The binder covers a patch of an NfeD family protein from Enterobacteriaceae, made up of a pair of strands, the acidic turn that joins them, a stretch near the N-terminus and part of another loop. The binder is an antibody Fv, and its heavy and light chains are each numbered sequentially, without an antibody numbering scheme. All structures and binding effects here are computed, and none has been measured.

Target sequence: VSRFKGKEFTLSDDIVNGKGQLLIGDTFWPVETLHNENYPAGTRVIVTDMQGITLKVMTIEDKNENKE

Starting Fv: VH: QVQLQQPGAEVVKPGASVRLSCKASGYTFTDHSYNWVKQRPGQGLEWIGNIMPAFDVINHNEKFKSKATLTADTSSSTAYMQLSSLTSDDSAVYYCARASAKKKGFAYWGQGTTLTVSS VL: DVQMTQSPASLSVSVGETVTITCRASENINKLLAWYQQKQGKSPQLLVYAASNLVAGVPSRFSGSGSGTQYSLKINSLQSEDFGSYYCQHYFIPLQTFGSGTKLEIK

Modelled complex:
């Protein structure tokens, strides 16, 4: 069970080709976007799922649009 | 000043369990993860696992998943590793280590506990 | 899991020589790699983080380089205090693997 699901984080590095990393505390975790999106460092993201050690993320803006 | 304090030595009998401690000071305990590293005499470093107390998350090297149990006590700022069913292969120095600020490796190490498993 | 292949396992050299130690990762680790020095009987000490950044106080004769899967630590003009063991380590994922180590000995 992922302890990170539903939590928000700020990207410390760019996501490129839908893949990147998220620094949580002092530990790096691999991340992938839901639809291979790219986002710059500083983007606020939410963890939606975990597959193995990889965290699936979307931006806060994308989350709000899906609630419509 | 960041410090990780470990007892210097432990002597235990085969088949027993031991709990090794790593007391942190000089910073907010829950801001960091605590890593455990094994080094047998004359051998290299093996990462055992870590615990992230702020998230109650533990990661293990698969090799050590059944051998080592990682816990933390935030009230005493102490990380623990329990080693079970001890054999002579468990005789080693065990370090605790903490990463520094983001994007850095293990900048802070305890002085290590020498565990001797002996009849 | 990410595997680290470190070479050479040992090296016998004289003071003043230049040494290069290499690590290869089984996949791209995006420069999230550290180098450590360990003197006999002591805890490891961090020398380099993020592949190429020297920790404050580490002599400038040490340098780290690399990207992707290939990384190296170079020691120019080796000094007597540089003998000991060296380890690479990635921190690209939470499962953080060390290389097997390089023992640097006086010739």
């Amino acid at each position: 069970v992922s302890r990170f699901k539903g939590k928000e984080f700020t990207l410390s590095d760019d996501i490129v080709n839908g893949k990147g990393q998220l620094l949580i505390g002092d530990t790096f975790w691999p991340v992938e976007t839901l639809h291979n999106e790219n986002y710059p460092a500083g983007t606020r993201v939410i963890v939606t799922d975990m597959q193995g050690i990889t965290l699936k993320v979307m931006t806060i803006e994308d989350k709000n649009e899906n609630k419509e | 000043q960041v410090q990780l304090q470990q007892p210097g030595a432990e002597v235990v009998k085969p088949g027993a369990s031991v709990r090794l401690s790593c007391k942190a000071s000089g910073y907010t305990f829950t801001d960091h993860s605590y890593n455990w590293v094994k080094q047998r005499p004359g051998q290299g470093l093996e990462w055992i696992g870590n615990i992230m107390p702020a998230f109650d998350v533990i990661n293990h090297n698969e090799k050590f998943k059944s051998k080592a149990t990682l816990t933390a006590d935030t009230s005493s700022s102490t990380a623990y590793m329990q080693l079970s069913s001890l054999t002579s292969d468990d005789s080693a120095v065990y370090y605790c280590a903490r990463a520094s600020a983001k994007k850095k490796g293990f900048a802070y190490w305890g002085q290590g506990t020498t565990l001797t498993v002996s009849s | 899991d990410v595997q680290m292949t470190q070479s050479p396992a040992s090296l016998s050299v004289s003071v003043g020589e230049t040494v290069t130690i290499t690590c290869r990762a089984s996949e791209n680790i995006n420069k999230l790699l550290a180098w450590y020095q360990q003197k006999q009987g002591k805890s490891p000490q961090l020398l380099v983080y993020a592949a190429s950044n020297l920790v404050a106080g580490v002599p400038s004769r040490f340098s780290g380089s690399g990207s992707g899967t290939q990384y190296s630590l170079k020691i120019n003009s080796l000094q007597s205090e540089d003998f000991g063991s060296y380890y690479c380590q990635h921190y690209f994922i939470p499962l953080q693997t060390f290389g097997s180590g390089t023992k640097l000995e006086i010739k």

At the outset, heavy CDR-H2 lies over target R3, F4, I24, T27 and W29, while CDR-H1 hydrogen bonds to target D26. CDR-H3 reaches target D13, D26 and F28, and the light chain covers Q21, T27 through P30, and I53. Each candidate is built on the current lead and compared with it, beginning with this starting design.

With heavy N59Y + light Y91W, predicted engagement with the target fades. In the lead, heavy N59 in CDR-H2 rests against target W29, and light Y91 in CDR-L3 against target F28. Both mutations add bulk beside an aromatic ring, so crowding is possible, but the candidate has no reliable pose and the pairing hides which is responsible. The lead stays.

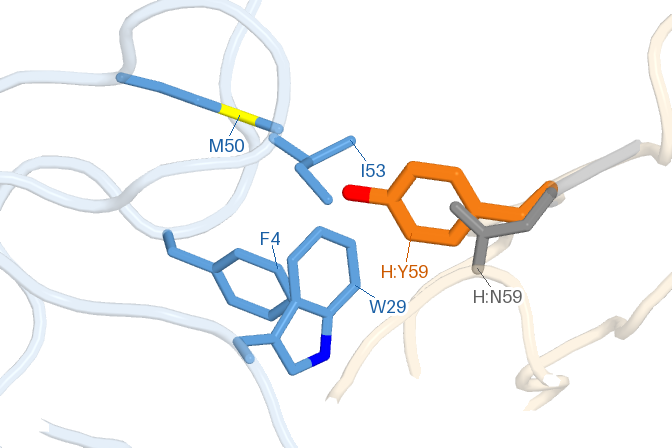
Heavy N59Y overlaid on the earlier design's pose near target F4, W29, M50 and I53, with the old side chain gray, the new one orange and target residues blue. These views use one predicted model apiece and draw its polar contacts as dashes; the discussion ignores those that don't recur across predictions.

For heavy F55R, the predicted binding outcome is a large loss. F55 in CDR-H2 sits against target F4 and I24, a nonpolar spot suited to a phenyl ring. The arginine version cannot be placed with confidence. Putting a charge on that greasy surface is a plausible cost, and the mutation is dropped.

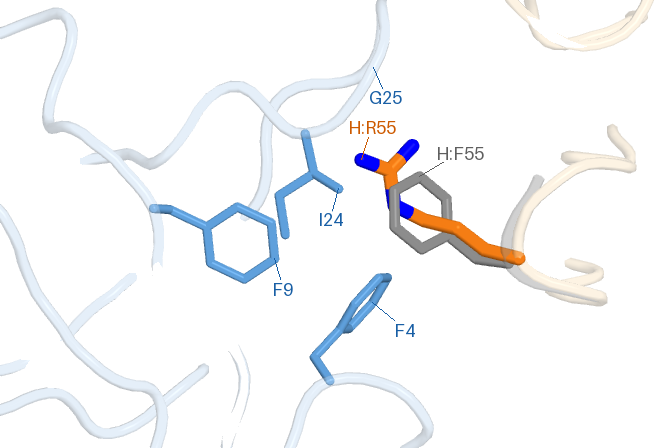
Heavy F55R overlaid on the earlier design's pose, with target F4, F9, I24 and G25.

With heavy F55I, the binder's modelled hold loosens sharply. Isoleucine stays hydrophobic, yet the contacts with target F4 and I24 give way to an uncertain pose. This suggests that shape matters too, since a short, branched side chain cannot offer the broad face of a ring. F55 stays.

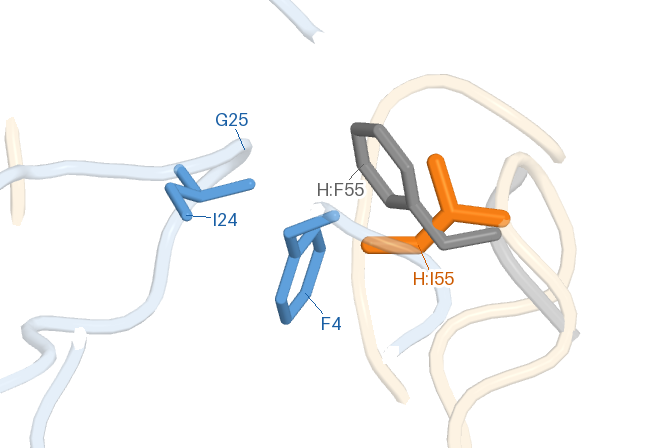
Heavy F55I overlaid on the earlier design's pose, with target F4, I24 and G25.

With light Y91W alone, engagement is expected to remain about steady. Tyrosine lies against target F28, whereas tryptophan only grazes Q21, D26 and F28. Heavy K103 and light L32 also leave F28, and heavy M52 leaves T27. In exchange, heavy K104 reaches F28, heavy F55 reaches K7, and heavy S33 hydrogen bonds to T27. The reshuffle is not kept, but it implicates heavy N59Y, alone or in combination, in the earlier paired loss.

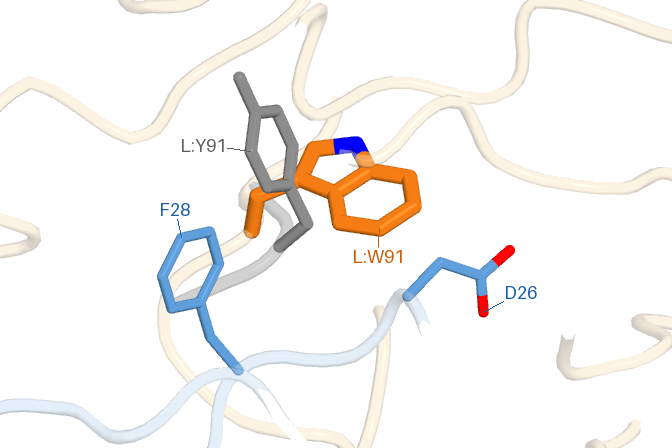
Light Y91W with target D26 and F28.

For light I93W, the computed outcome is a large loss. I93 in CDR-L3 nestles against target P30 and I53, and with tryptophan there the complex has no dependable arrangement. The indole may simply be too big for this corner. The lead is unchanged.

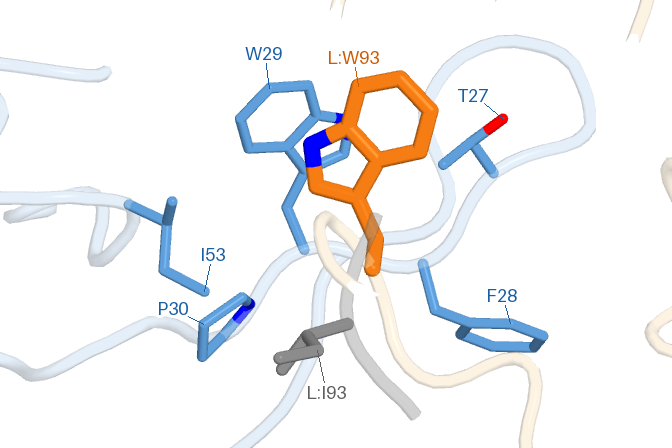
Light I93W overlaid on the earlier design's pose, with target T27, F28, W29, P30 and I53.

With heavy F55L, the predicted hold is much looser. Leucine is closer to phenylalanine in shape than isoleucine is, but it too yields no trustworthy pose in place of the packing on target F4 and I24. That strengthens the inference that this spot needs a flat ring, and F55 remains.

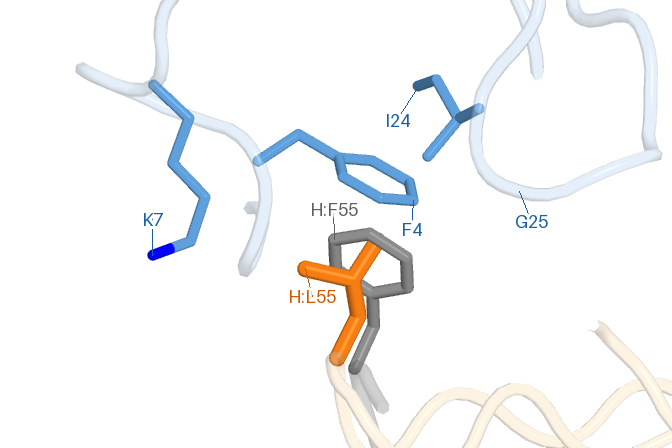
Heavy F55L with target F4, K7, I24 and G25.

With heavy F55S, modelled engagement falls off steeply. Serine is small and polar, with little surface to offer target F4 and I24, and its placement is unresolved. Charged, aliphatic and small polar replacements all fare badly, which is consistent with the phenyl ring acting as an anchor. It stays in the lead.

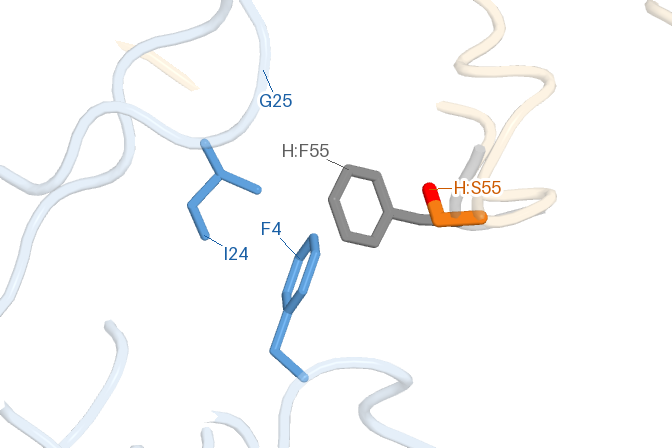
Heavy F55S overlaid on the earlier design's pose, with target F4, I24 and G25.

For heavy H32Y + A99K, the predicted outcome is a gain. In CDR-H1, histidine's hydrogen bond to target D26 is replaced by tyrosine packing against that residue. In CDR-H3, alanine merely rests on D26, while lysine keeps that contact and adds a hydrogen bond to its backbone. Heavy K102 also settles onto target G25 and D26. A long, positive side chain makes chemical sense beside an acidic turn, although this candidate cannot divide the credit between the mutations. Both go into the new lead.

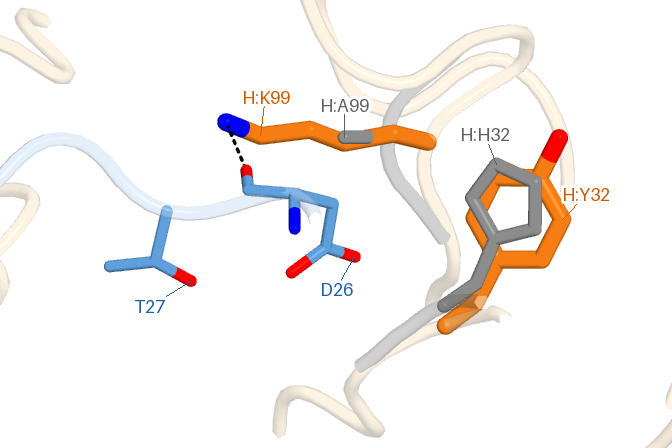
Heavy H32Y + A99K with target D26 and T27.

With light P94L, the computed hold weakens greatly. P94 in CDR-L3 fits against target T27 and W29, and no convincing pose emerges with leucine. Proline both restricts the backbone and presents a compact ring, so the mutation may disturb the loop's shape, its fit, or both. P94 is retained.

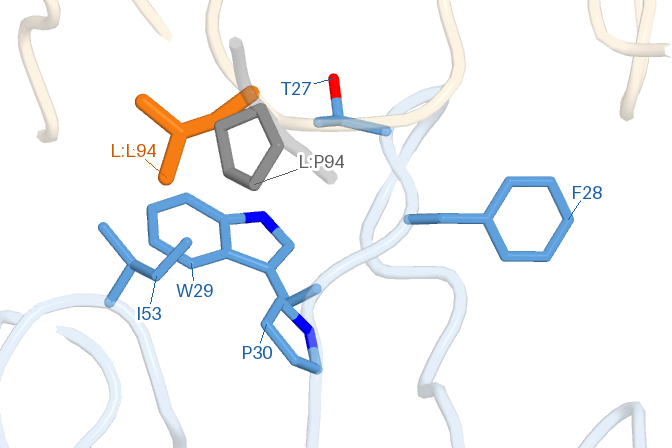
Light P94L with target T27, F28, W29, P30 and I53.

With heavy A54E, engagement is predicted to intensify. Neither alanine nor glutamate at this CDR-H2 position makes a lasting contact with the target, and the only other change is that heavy M52 comes off target W29. The contacts do not explain the gain. E54 is carried forward.

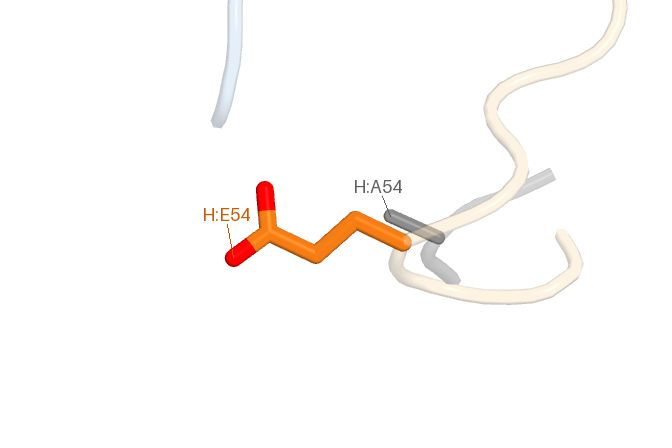
Heavy A54E, with no target residue close enough to be drawn.

For heavy A101R, the expected outcome is a wash. This CDR-H3 position stays clear of the target with either side chain. Nearby, heavy K102 lets go of target G25 and D26, and heavy K103 of F28, without an evident penalty. Extra positive charge in this loop is apparently not enough by itself, and A101 stays.

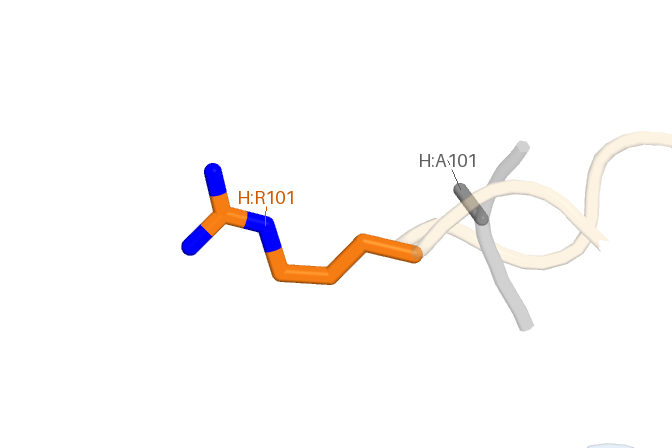
Heavy A101R, with no target residue near enough to appear.

With heavy V57G + light Q96L, the modelled hold loosens. V57 in CDR-H2 touches target R3, F4 and W29, while glycine only brushes R3. Q96 in CDR-L3 has a marginal contact with target T27, which leucine does not sustain. Heavy D56 also loses its salt bridge to R3, heavy N59 leaves W29, and heavy M52 leaves T27. Removing the valine looks the likelier cause, given how much CDR-H2 gives up, but neither mutation is tested alone. Both are discarded.

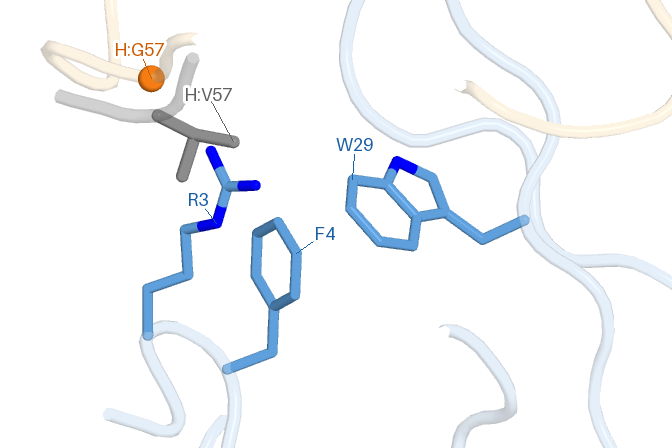
Heavy V57G with target R3, F4 and W29.

With heavy K102R, predicted engagement holds roughly level. The CDR-H3 lysine lies along target G25 and D26, whereas arginine keeps the charge but finds no stable contact. As with heavy A101R, losing this packing costs little, so it is probably peripheral. The lead keeps K102.

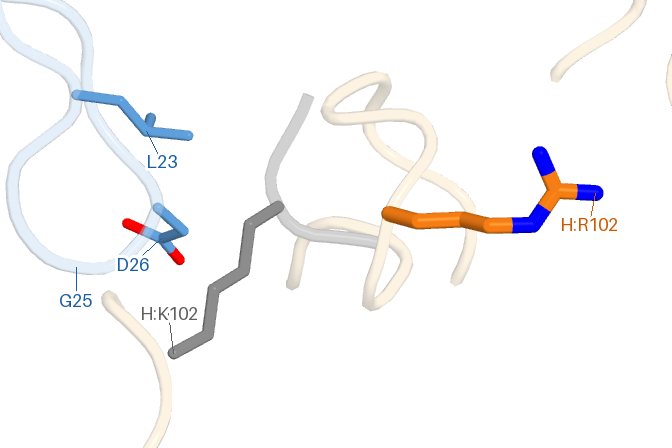
Heavy K102R with target L23, G25 and D26.

For light L32F, the computed outcome is a loss. Leucine in CDR-L1 touches target F28, and phenylalanine touches both F28 and Q21. Heavy M52 regains W29, while heavy K102 comes away from G25 and D26. That same K102 loss is tolerated in other candidates, so the contacts give no clear explanation. The larger ring may fit less comfortably despite reaching more of the target. L32 stays.

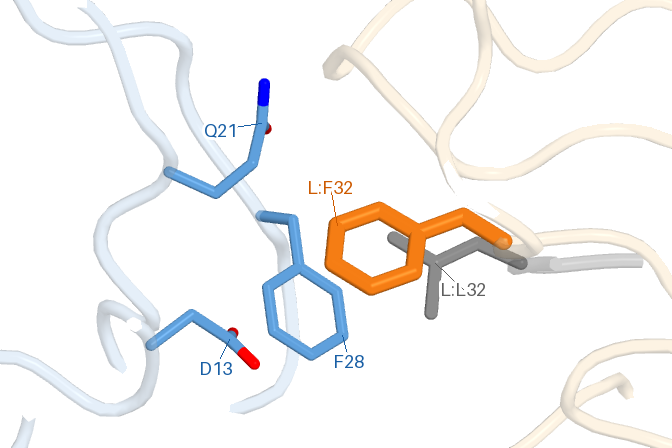
Light L32F with target D13, Q21 and F28.

With heavy K99A, the hold is predicted to slacken. Restoring alanine preserves packing against target D26 but removes the hydrogen bond to its backbone. Heavy K102 shifts from G25 and D26 to L23, which heavy K103 vacates. Because heavy Y32 is still present, this reversion shows that K99 contributes in its own right, plausibly through that hydrogen bond and its charge near the aspartate. It leaves the value of Y32 open. K99 remains in the lead.

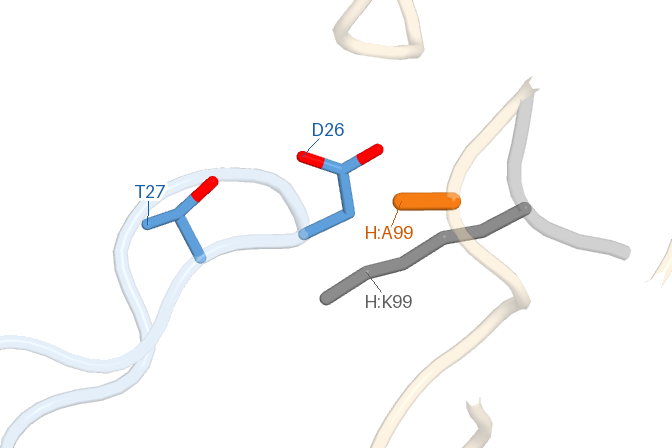
Heavy K99A with target D26 and T27.

With light I93N, modelled engagement strengthens. Isoleucine contacts target P30 and I53, while asparagine keeps only I53, and heavy M52 returns to target W29. Taken with the tryptophan result, this suggests that the corner favors a compact side chain and does not need a hydrophobic one. No new hydrogen bond appears to account for the gain, so the reason is tentative. N93 joins the lead.

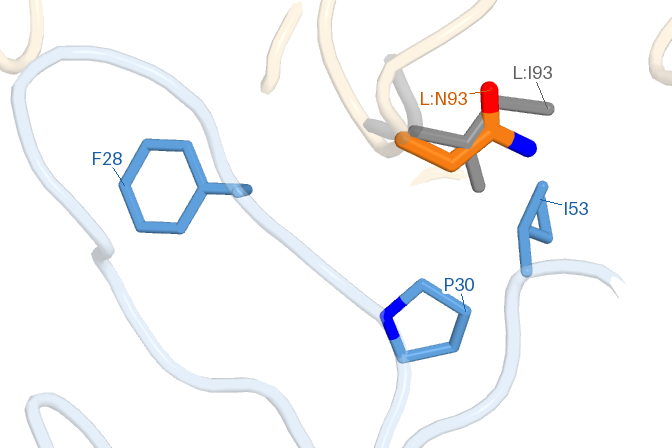
Light I93N with target F28, P30 and I53.

For heavy D56G + K103Y, the predicted outcome is about even. In the current lead, D56 in CDR-H2 makes a salt bridge and a backbone hydrogen bond with target R3, which glycine hardly reaches. K103 in CDR-H3 lies on target L23 and F28, and tyrosine has no persistent contact. Heavy K104 picks up L23, while heavy Y32 leaves D26 and heavy K102 leaves G25 and D26. The contacts would suggest a loss, so either they are dispensable or the mutations offset each other in some unseen way. Neither is adopted.

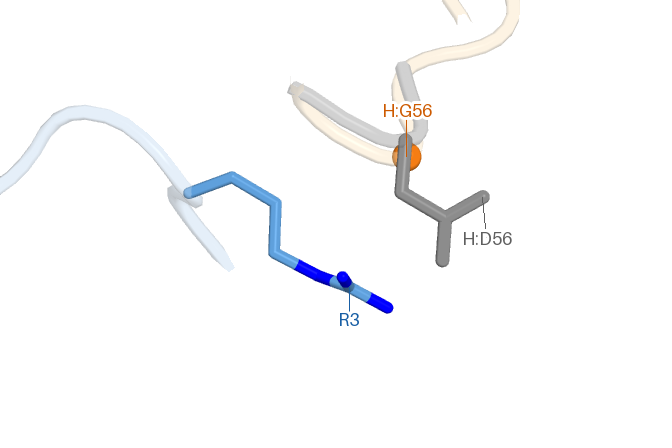
Heavy D56G with target R3.

The best design overall carries heavy H32Y + A54E + A99K together with light I93N. It is predicted to bind far better than the starting Fv, with moderate confidence in the modelled interface.

Final Fv: VH: QVQLQQPGAEVVKPGASVRLSCKASGYTFTDYSYNWVKQRPGQGLEWIGNIMPEFDVINHNEKFKSKATLTADTSSSTAYMQLSSLTSDDSAVYYCARKSAKKKGFAYWGQGTTLTVSS VL: DVQMTQSPASLSVSVGETVTITCRASENINKLLAWYQQKQGKSPQLLVYAASNLVAGVPSRFSGSGSGTQYSLKINSLQSEDFGSYYCQHYFNPLQTFGSGTKLEIK

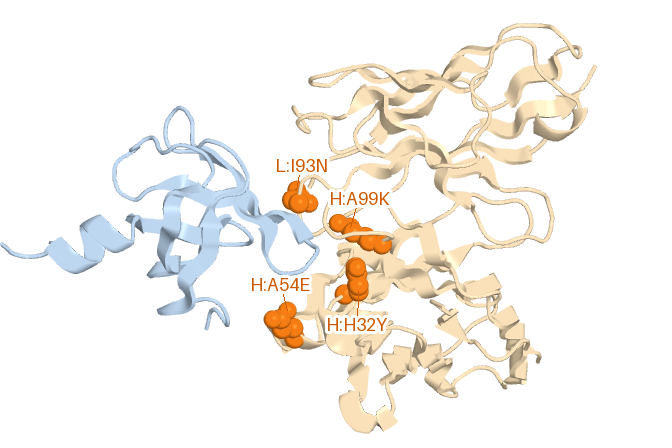
The whole final complex, with the target pale blue, the binder pale orange and side chains that differ from the start shown as orange spheres.

For this target, the predictions favor a close nonpolar fit over the strands and polar partners at the D26 turn. The clearest preference is for phenylalanine at heavy 55, which covers target F4, F9 and I24 in the final model. Around target W29, they favor keeping proline at light 94 and, less certainly, valine at heavy 57 and asparagine at heavy 59, with heavy M52 spanning I24, T27 and W29. At target D26, they favor lysine at heavy 99, alongside the hydrogen bonds from heavy S33, which is never varied, and heavy Y32, whose separate contribution is unknown.

At the edge of the site, the predictions prefer a compact asparagine at light 93 beside target I53 and leucine at light 32 against F28. They also favor glutamate at heavy 54, for reasons the contacts do not reveal. Heavy 101 and 102 and light 91 tolerate the mutations tried without benefiting, and the salt bridge to target R3 may be optional. The changes they argue against are replacing the heavy F55 ring or light P94 and putting large aromatics at light 32 or 93, with a weaker warning against glycine at heavy 57 and tyrosine at heavy 59.